The target is a nitroreductase family deazaflavin-dependent oxidoreductase from a Nitrososphaerales archaeon: MLVADLRNQLEARKDRWTIRLVTVGRRSGLPRPVTVWFVYLDGKLFVRTSYKTNWGKNLIANPSVEAEVGGLRFKAEAERVDDQRLKDTLLEAYRRKYKFFDLISRFFKIRGNPLFFELKVKEIFWFPNRSETHGRKPKYP

The starting design was a 70-residue minibinder: SIEELKEEIAPMLYKYMAFGEFQDYDIEEGVRAFMSQPELYEKIYAKGPPKVQKLLRLMKRLYEAMEAAQ

Modelled complex:
Amino acid sequence: MLVADLRNQLEARKDRWTIRLVTVGRRSGLPRPVTVWFVYLDGKLFVRTSYKTNWGKNLIANPSVEAEVGGLRFKAEAERVDDQRLKDTLLEAYRRKYKFFDLISRFFKIRGNPLFFELKVKEIFWFPNRSETHGRKPKYP
Amino acid sequence: SIEELKEEIAPMLYKYMAFGEFQDYDIEEGVRAFMSQPELYEKIYAKGPPKVQKLLRLMKRLYEAMEAAQ
């Protein structure tokens, strides 16, 4: 039931354009927010970056990440995708989801060696269904 | 202003570009290359969602500002 509820919540948000991530700074240990694109594929959530971005380097050094999409907030562990067939599938999924930006971007000489992470959900921050005054836990929008 | 338009455009492109290496990235050069194809502009504008339409309008304004400064 809880897995089915999580899957339904993620599925409902699959067409959102961006996900907000808060990574742990690899040198500072401080929270480092970034808002990035994502895809949902086969019940799993993925993000794409490169080996040169700060947030990519942060996730390599510390896979703990907080995320928010469509008001759903959660803690996740970022697991690097190393399987080339999955990476090719993810590239196609990104191209389909962001097709108009993909067409425009071809004029900006962007070359990439993509670094994909699966965001494995570990803990959902409680929100929005508090039936009663059940404790005084913070709510996360 | 050219710099103000670049500051508005950059974050819209950044979300896509965060996945790759940004070697040779240049907003002005990219806008010039894209705007040299007005048929593609019109095709994407007609079918694109509001955020893409906004990006296209900003790119066109930047292009016009760069041409006026020549």

The site centered on a greasy, mostly helical stretch of the target containing F100, F101, L103, I104, F107 and F108. The binder's four helices laid largely hydrophobic side chains against it, while the loop after helix 1 reached toward the target's R48, K52 and R111. All structures and binding changes here were computed, and none was checked by experiment. Each replacement below refers to a binder residue.

The first mutant combined K15Y and Y16F in helix 1. K15 had no steady contact, while Y16 rested on the target's W37 and F101. Predicted binding stayed about the same. Y15 picked up the target's T35, and F16 kept W37 but lost F101. The gain and loss may have offset each other, and the starting design stayed in place.

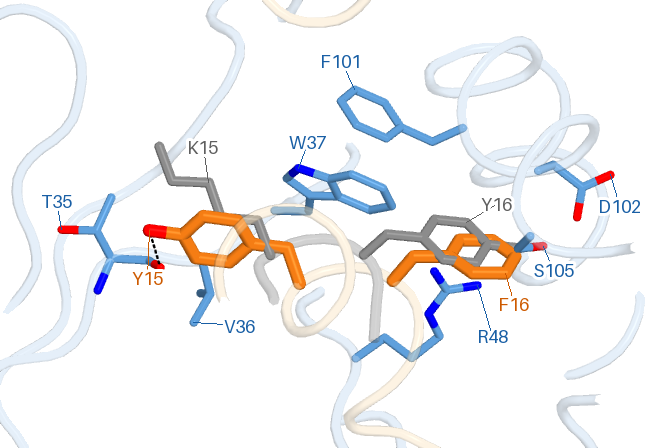
K15Y and Y16F near the target's T35, W37 and F101, with old side chains in gray, new ones in orange and target residues in blue. Each close-up shows one of several predicted models, with close polar atoms joined by dashes; the text counts only contacts that most of the models share.

The next mutant paired K15D, at that same free position, with F34M in helix 2, where the phenylalanine lay against the target's I104 and F107. Together they were predicted to weaken binding. D15 only grazed the target's W37, and M34 held F107 alone. A flexible methionine may cover this patch less well than a ring, though the charge reversal could also have contributed.

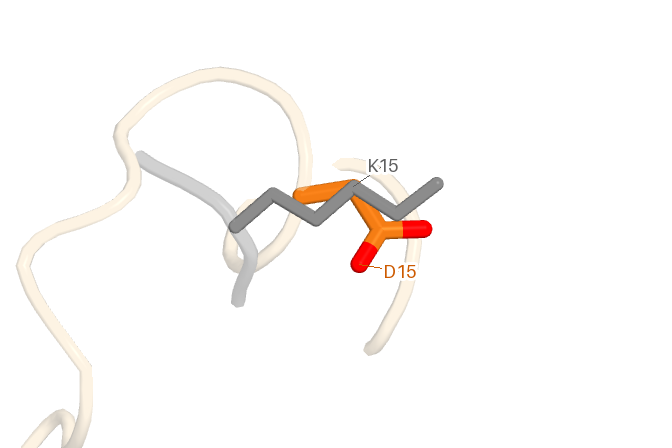
K15D, with no target residue near enough to be drawn.

Y16P removed the ring lying on the target's W37 and F101. With it came E21R, at a loop glutamate that touched the target's K52 and made a backbone hydrogen bond with R111. Modelled binding hardly moved. P16 still met W37, and R21 had no stable partner. New contacts from the binder's M17 to W37 and Y25 to the target's I110 may have compensated.

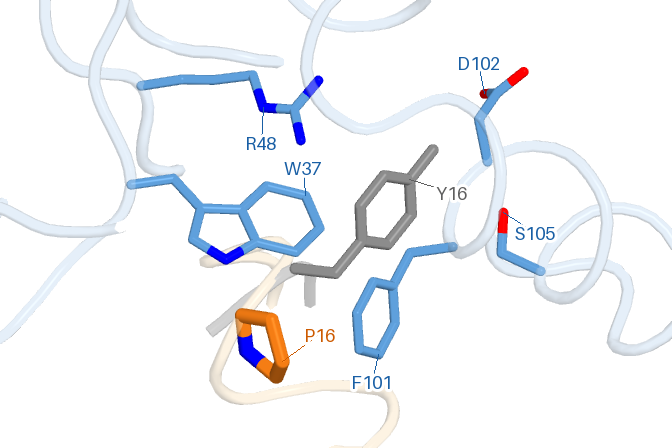
Y16P beside the target's W37, R48 and F101.

The same two positions, with the same original contacts, were then changed to Y16F and E21N. This pair was predicted to weaken binding sharply, and no reliable bound structure emerged. Y16F had been tolerated earlier, which casts suspicion on the asparagine or the combination. Since arginine had also been tolerated at 21, loss of the negative charge is an unlikely explanation.

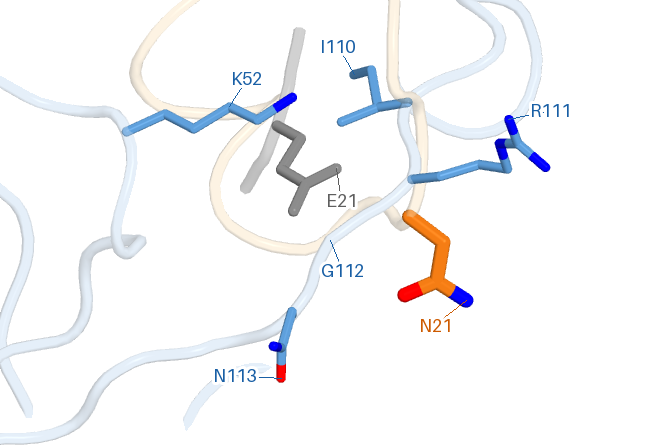
E21N near the target's K52, I110 and R111.

F34K put a charge in place of the ring on the target's I104 and F107, while K51W enlarged a helix 4 residue with no regular contact. Predicted binding fell steeply, and the binder could not be placed with confidence. Burying lysine against hydrophobic side chains is costly, making F34K the likelier cause, although it was not tested alone.

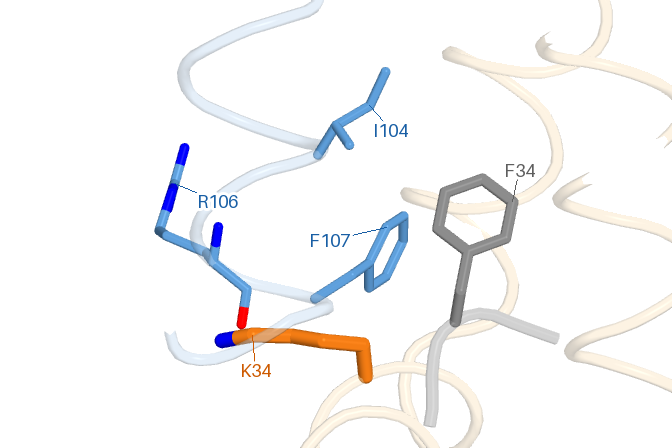
F34K next to the target's I104, R106 and F107.

L55A shortened a helix 4 leucine that only brushed the target's I104. On its own, it was predicted to weaken binding greatly. The model gave no trustworthy complex. So slight a contact hardly explains this, and the leucine may instead have supported the binder's own helical packing.

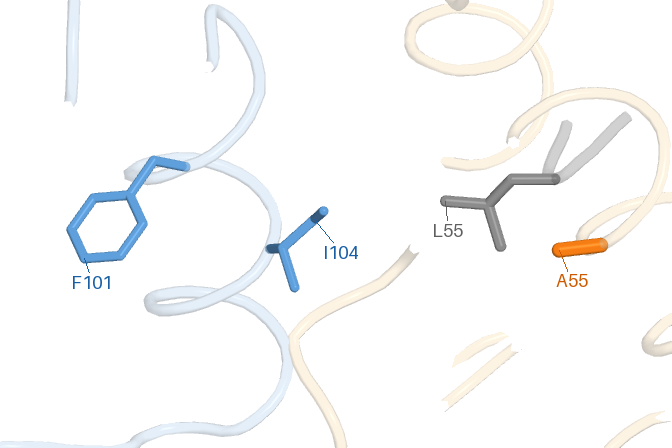
L55A near the target's F101 and I104.

Q37H changed a glutamine in the loop between helices 2 and 3 that leaned on the target's F107. The replacement was predicted to strengthen binding. H37 kept that contact, and the binder shifted, bringing its M17 onto the target's W37 and its L40 onto L103. A flat imidazole ring may suit the phenylalanine better than a flexible amide does. This mutant became the best design so far.

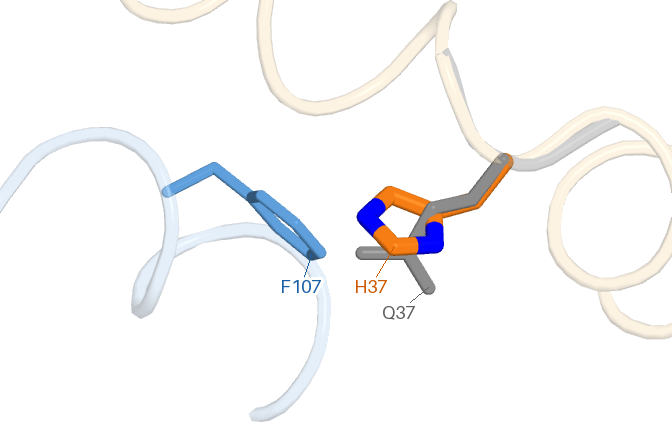
Q37H beside the target's F107.

In the shifted arrangement, the binder's F19 touched the target's F108 and K109, and its E21 touched N54. F19I and E21W together left predicted binding essentially unchanged. I19 retained F108, while W21 merely skimmed the target's T35, W55 and K109. The large indole apparently found no snug place to sit, and neither replacement was kept.

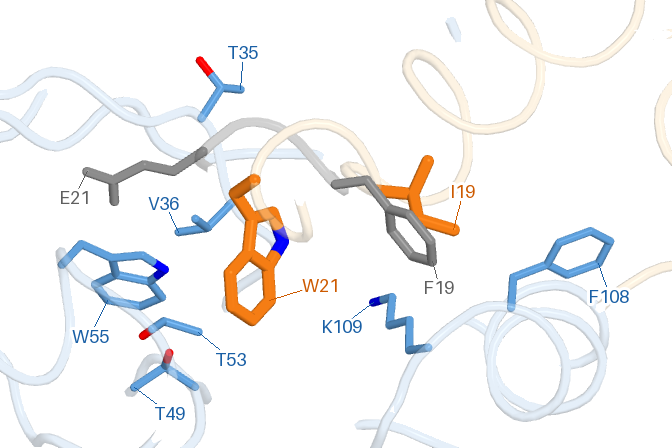
F19I and E21W among the target's T35, W55, F108 and K109.

F22M and Y25E removed two aromatic rings: F22 in the loop, which grazed the target's T53, and Y25 in helix 2, which lay on F108. Stronger binding was predicted. Neither new side chain touched the target consistently, and the binder lost its contacts from V31 to F108 and from L40 to L103. However, its M17 gained a backbone hydrogen bond to the target's R111. Shedding the rings may have let the loop settle differently. Both replacements were carried into the new best design so far.

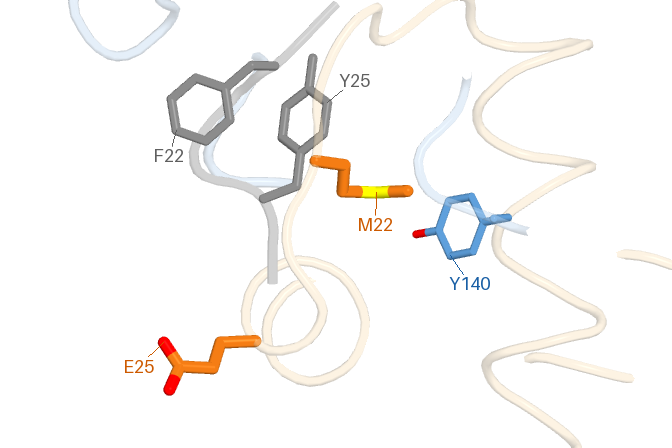
F22M and Y25E, shown with the target's Y140.

The binder's E21 now sat against the target's T53 and N54, hydrogen bonding to the N54 backbone, while I27 in helix 2 lightly touched F108. E21Q with I27T made no appreciable difference to computed binding. Q21 lost the glutamate's contacts, and T27 still grazed F108. Those loop contacts therefore seemed dispensable, but the mutant offered no reason to switch.

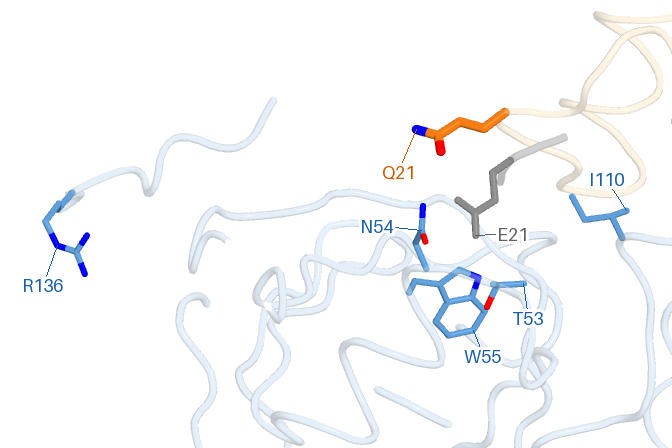
E21Q near the target's T53, N54 and W55.

E21F replaced that same glutamate at the target's T53 and N54, and H37L replaced the histidine on F107. The prediction was for weaker binding. F21 made only glancing contact with the target's W55 and I110, L37 stayed on F107, and the binder's L55 gained F101. Position 21 had accepted several other residues, so losing the histidine is a plausible cause, though the pairing left this unproven.

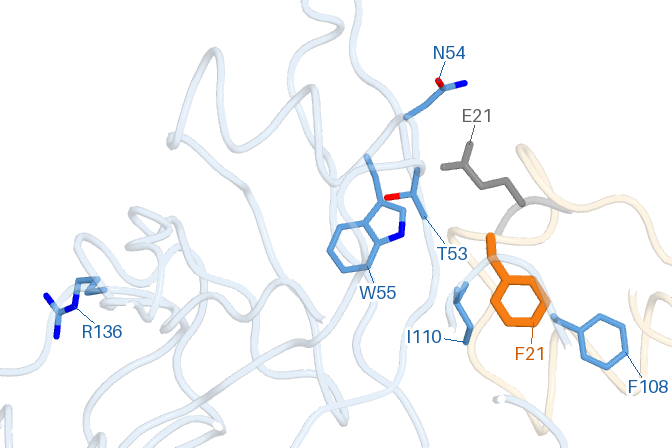
E21F with the target's T53, N54, W55 and I110.

I44Q made a helix 3 residue polar where it had nestled among the target's F100, L103 and I104. It was predicted to weaken binding. Q44 kept only F100, and the binder moved, losing backbone hydrogen bonds from Y16 to the target's W17 and W37 and from M17 to R111. Despite some new packing elsewhere, an amide seemed a poor substitute for a branched hydrocarbon in this greasy spot.

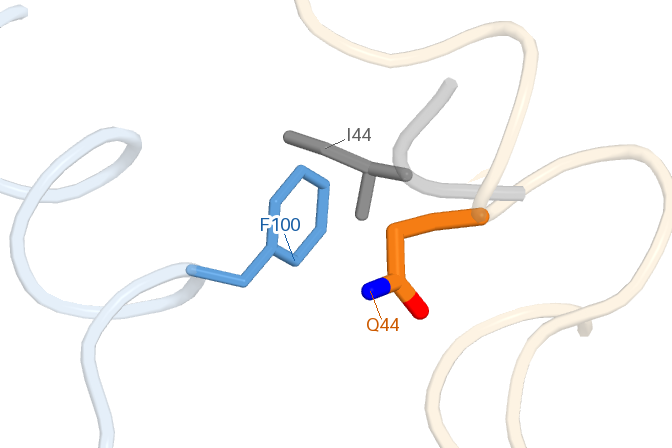
I44Q beside the target's F100.

Another mutant introduced two histidines, A18H and F34H. The small loop alanine had fitted against the target's V36 and W37, and F34 against I104 and F107. A large drop in binding was predicted. Yet H34 kept the same partners, and H18 added the target's T18 and T35, so lost contacts were not the explanation. Crowding at 18 or a more polar ring at 34 may have been responsible.

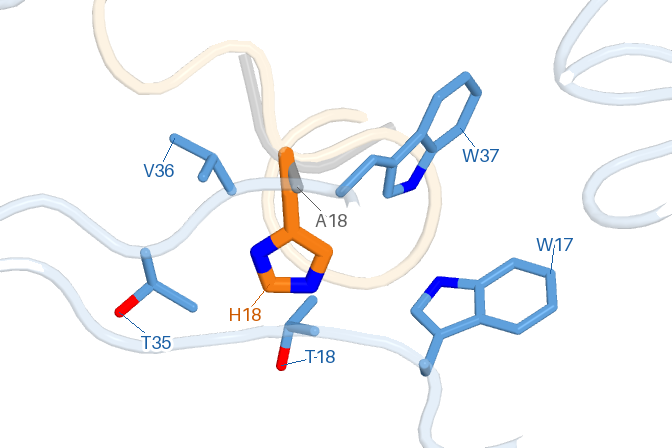
A18H among the target's T18, T35, V36 and W37.

G30Y added a large ring to helix 2, where glycine had just brushed the target's F107 and F108. This was predicted to weaken binding severely, and no dependable binding arrangement was found. The lack of a side chain probably let the helix approach those phenylalanines closely, leaving no room for tyrosine.

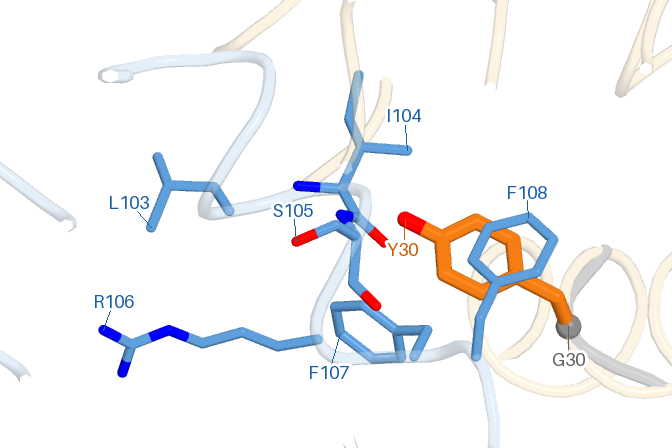
G30Y near the target's I104, F107 and F108.

A18E changed the alanine on the target's V36 and W37, this time alone. Predicted binding was much weaker. E18 left those residues for the target's R48, and the binder shifted, losing backbone hydrogen bonds from Y16 to the target's W17 and from M17 to R111. Even a nearby positive charge did not appear to compensate. Taken with the histidine mutant, this suggested that position 18 needs to stay small.

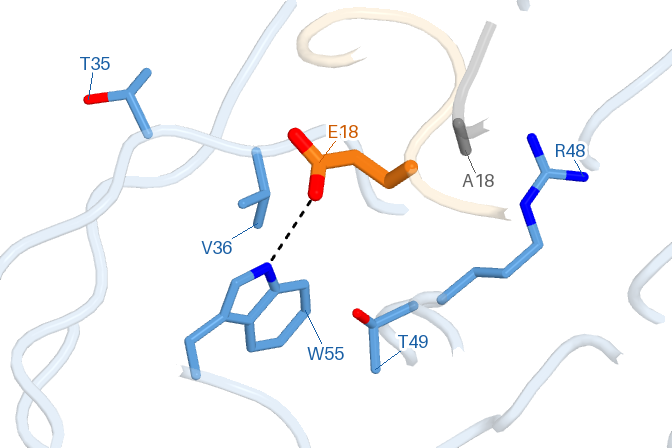
A18E near the target's V36, R48 and W55.

Y14L removed a helix 1 ring that rested on the target's Y140, and V31T added a hydroxyl at a helix 2 position in light contact with F108. The pair was predicted to strengthen binding. L14 had no lasting target contact, T31 still skimmed F108, and the binder's F19 gained a backbone hydrogen bond to the target's W55. Better seating of the loop may explain the gain, but neither replacement can be credited alone. Both joined the best design so far.

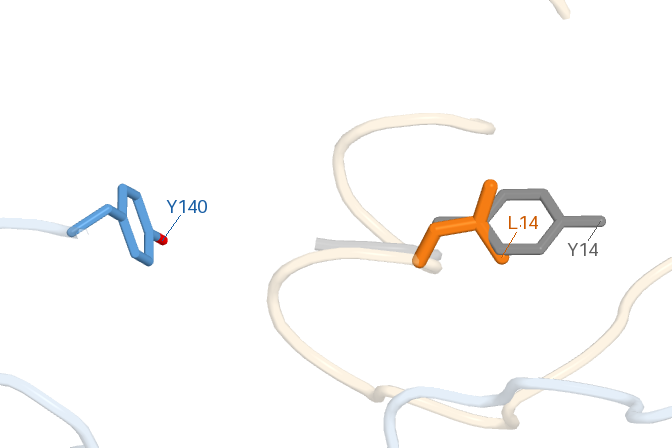
Y14L beside the target's Y140.

A33P altered a helix 2 alanine on the target's F107, and L56F enlarged a helix 4 leucine on I104. The model predicted far weaker binding and could not settle on a convincing complex. Proline can disrupt a helix, and phenylalanine may overfill a space shaped for leucine, so either could have been at fault.

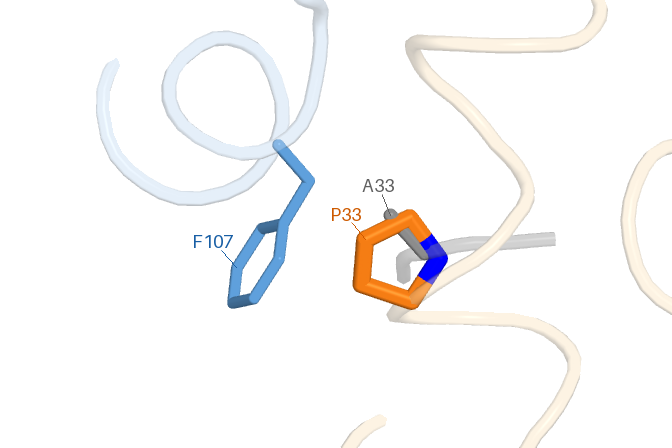
A33P next to the target's F107.

K47R kept the positive charge of a helix 3 lysine that lay along the target's F100. It was predicted to weaken binding. R47 still touched F100 but came close to the target's K99, where like charges may have repelled. The binder also shifted, and its Y16 lost F101 along with its backbone hydrogen bonds to the target's W17 and W37.

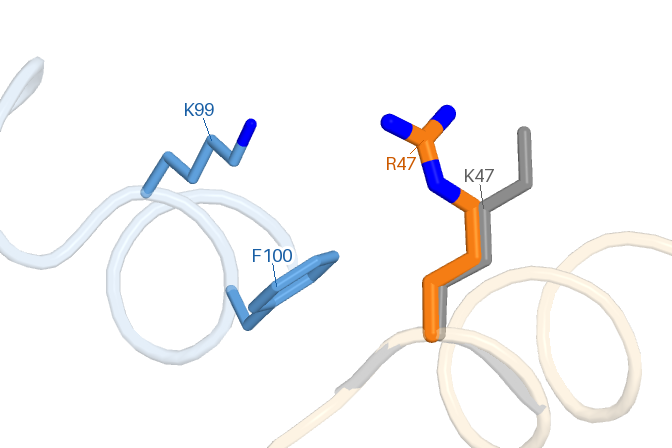
K47R beside the target's K99 and F100.

The overall best design carried Y14L, F22M, Y25E, V31T and Q37H, and was predicted to bind far more strongly than the start, with a confidently modelled interface: SIEELKEEIAPMLLKYMAFGEMQDEDIEEGTRAFMSHPELYEKIYAKGPPKVQKLLRLMKRLYEAMEAAQ

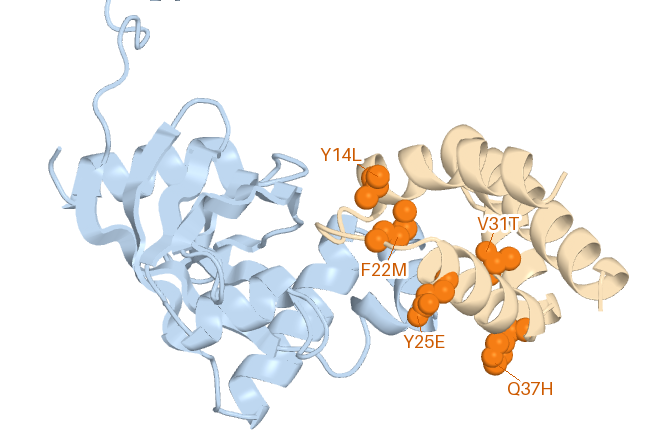
The final complex, with the target in pale blue, the binder in pale orange and side chains that differ from the start as orange spheres.

For this target, the predictions favor a closely fitted hydrophobic face. In the final design, the binder's F34, I44, V52, L56 and M59 covered the target's F100, F101, L103, I104, F107 and F108, with L13 also on F108. Histidine was favored over glutamine at binder position 37, beside F107, and lysine over arginine at 47, near the target's K99. Leucine at 55 mattered despite its light contact.

The other anchor was the binder's stretch from Y16 to F19, whose backbone hydrogen bonds reached the target's W17, W37, W55 and R111, with M17 and F19 adding hydrophobic packing. The binder's E29 also formed a salt bridge with the target's K109, though that position was never varied.

The predictions favor keeping binder positions 18 and 30 small and positions 34 and 44 hydrophobic, and they advise caution with proline at 33 or extra bulk at 56. Aromatic rings at 14, 22 and 25 appeared unnecessary: the mutants that dropped them gained backbone hydrogen bonds and were predicted to bind more strongly.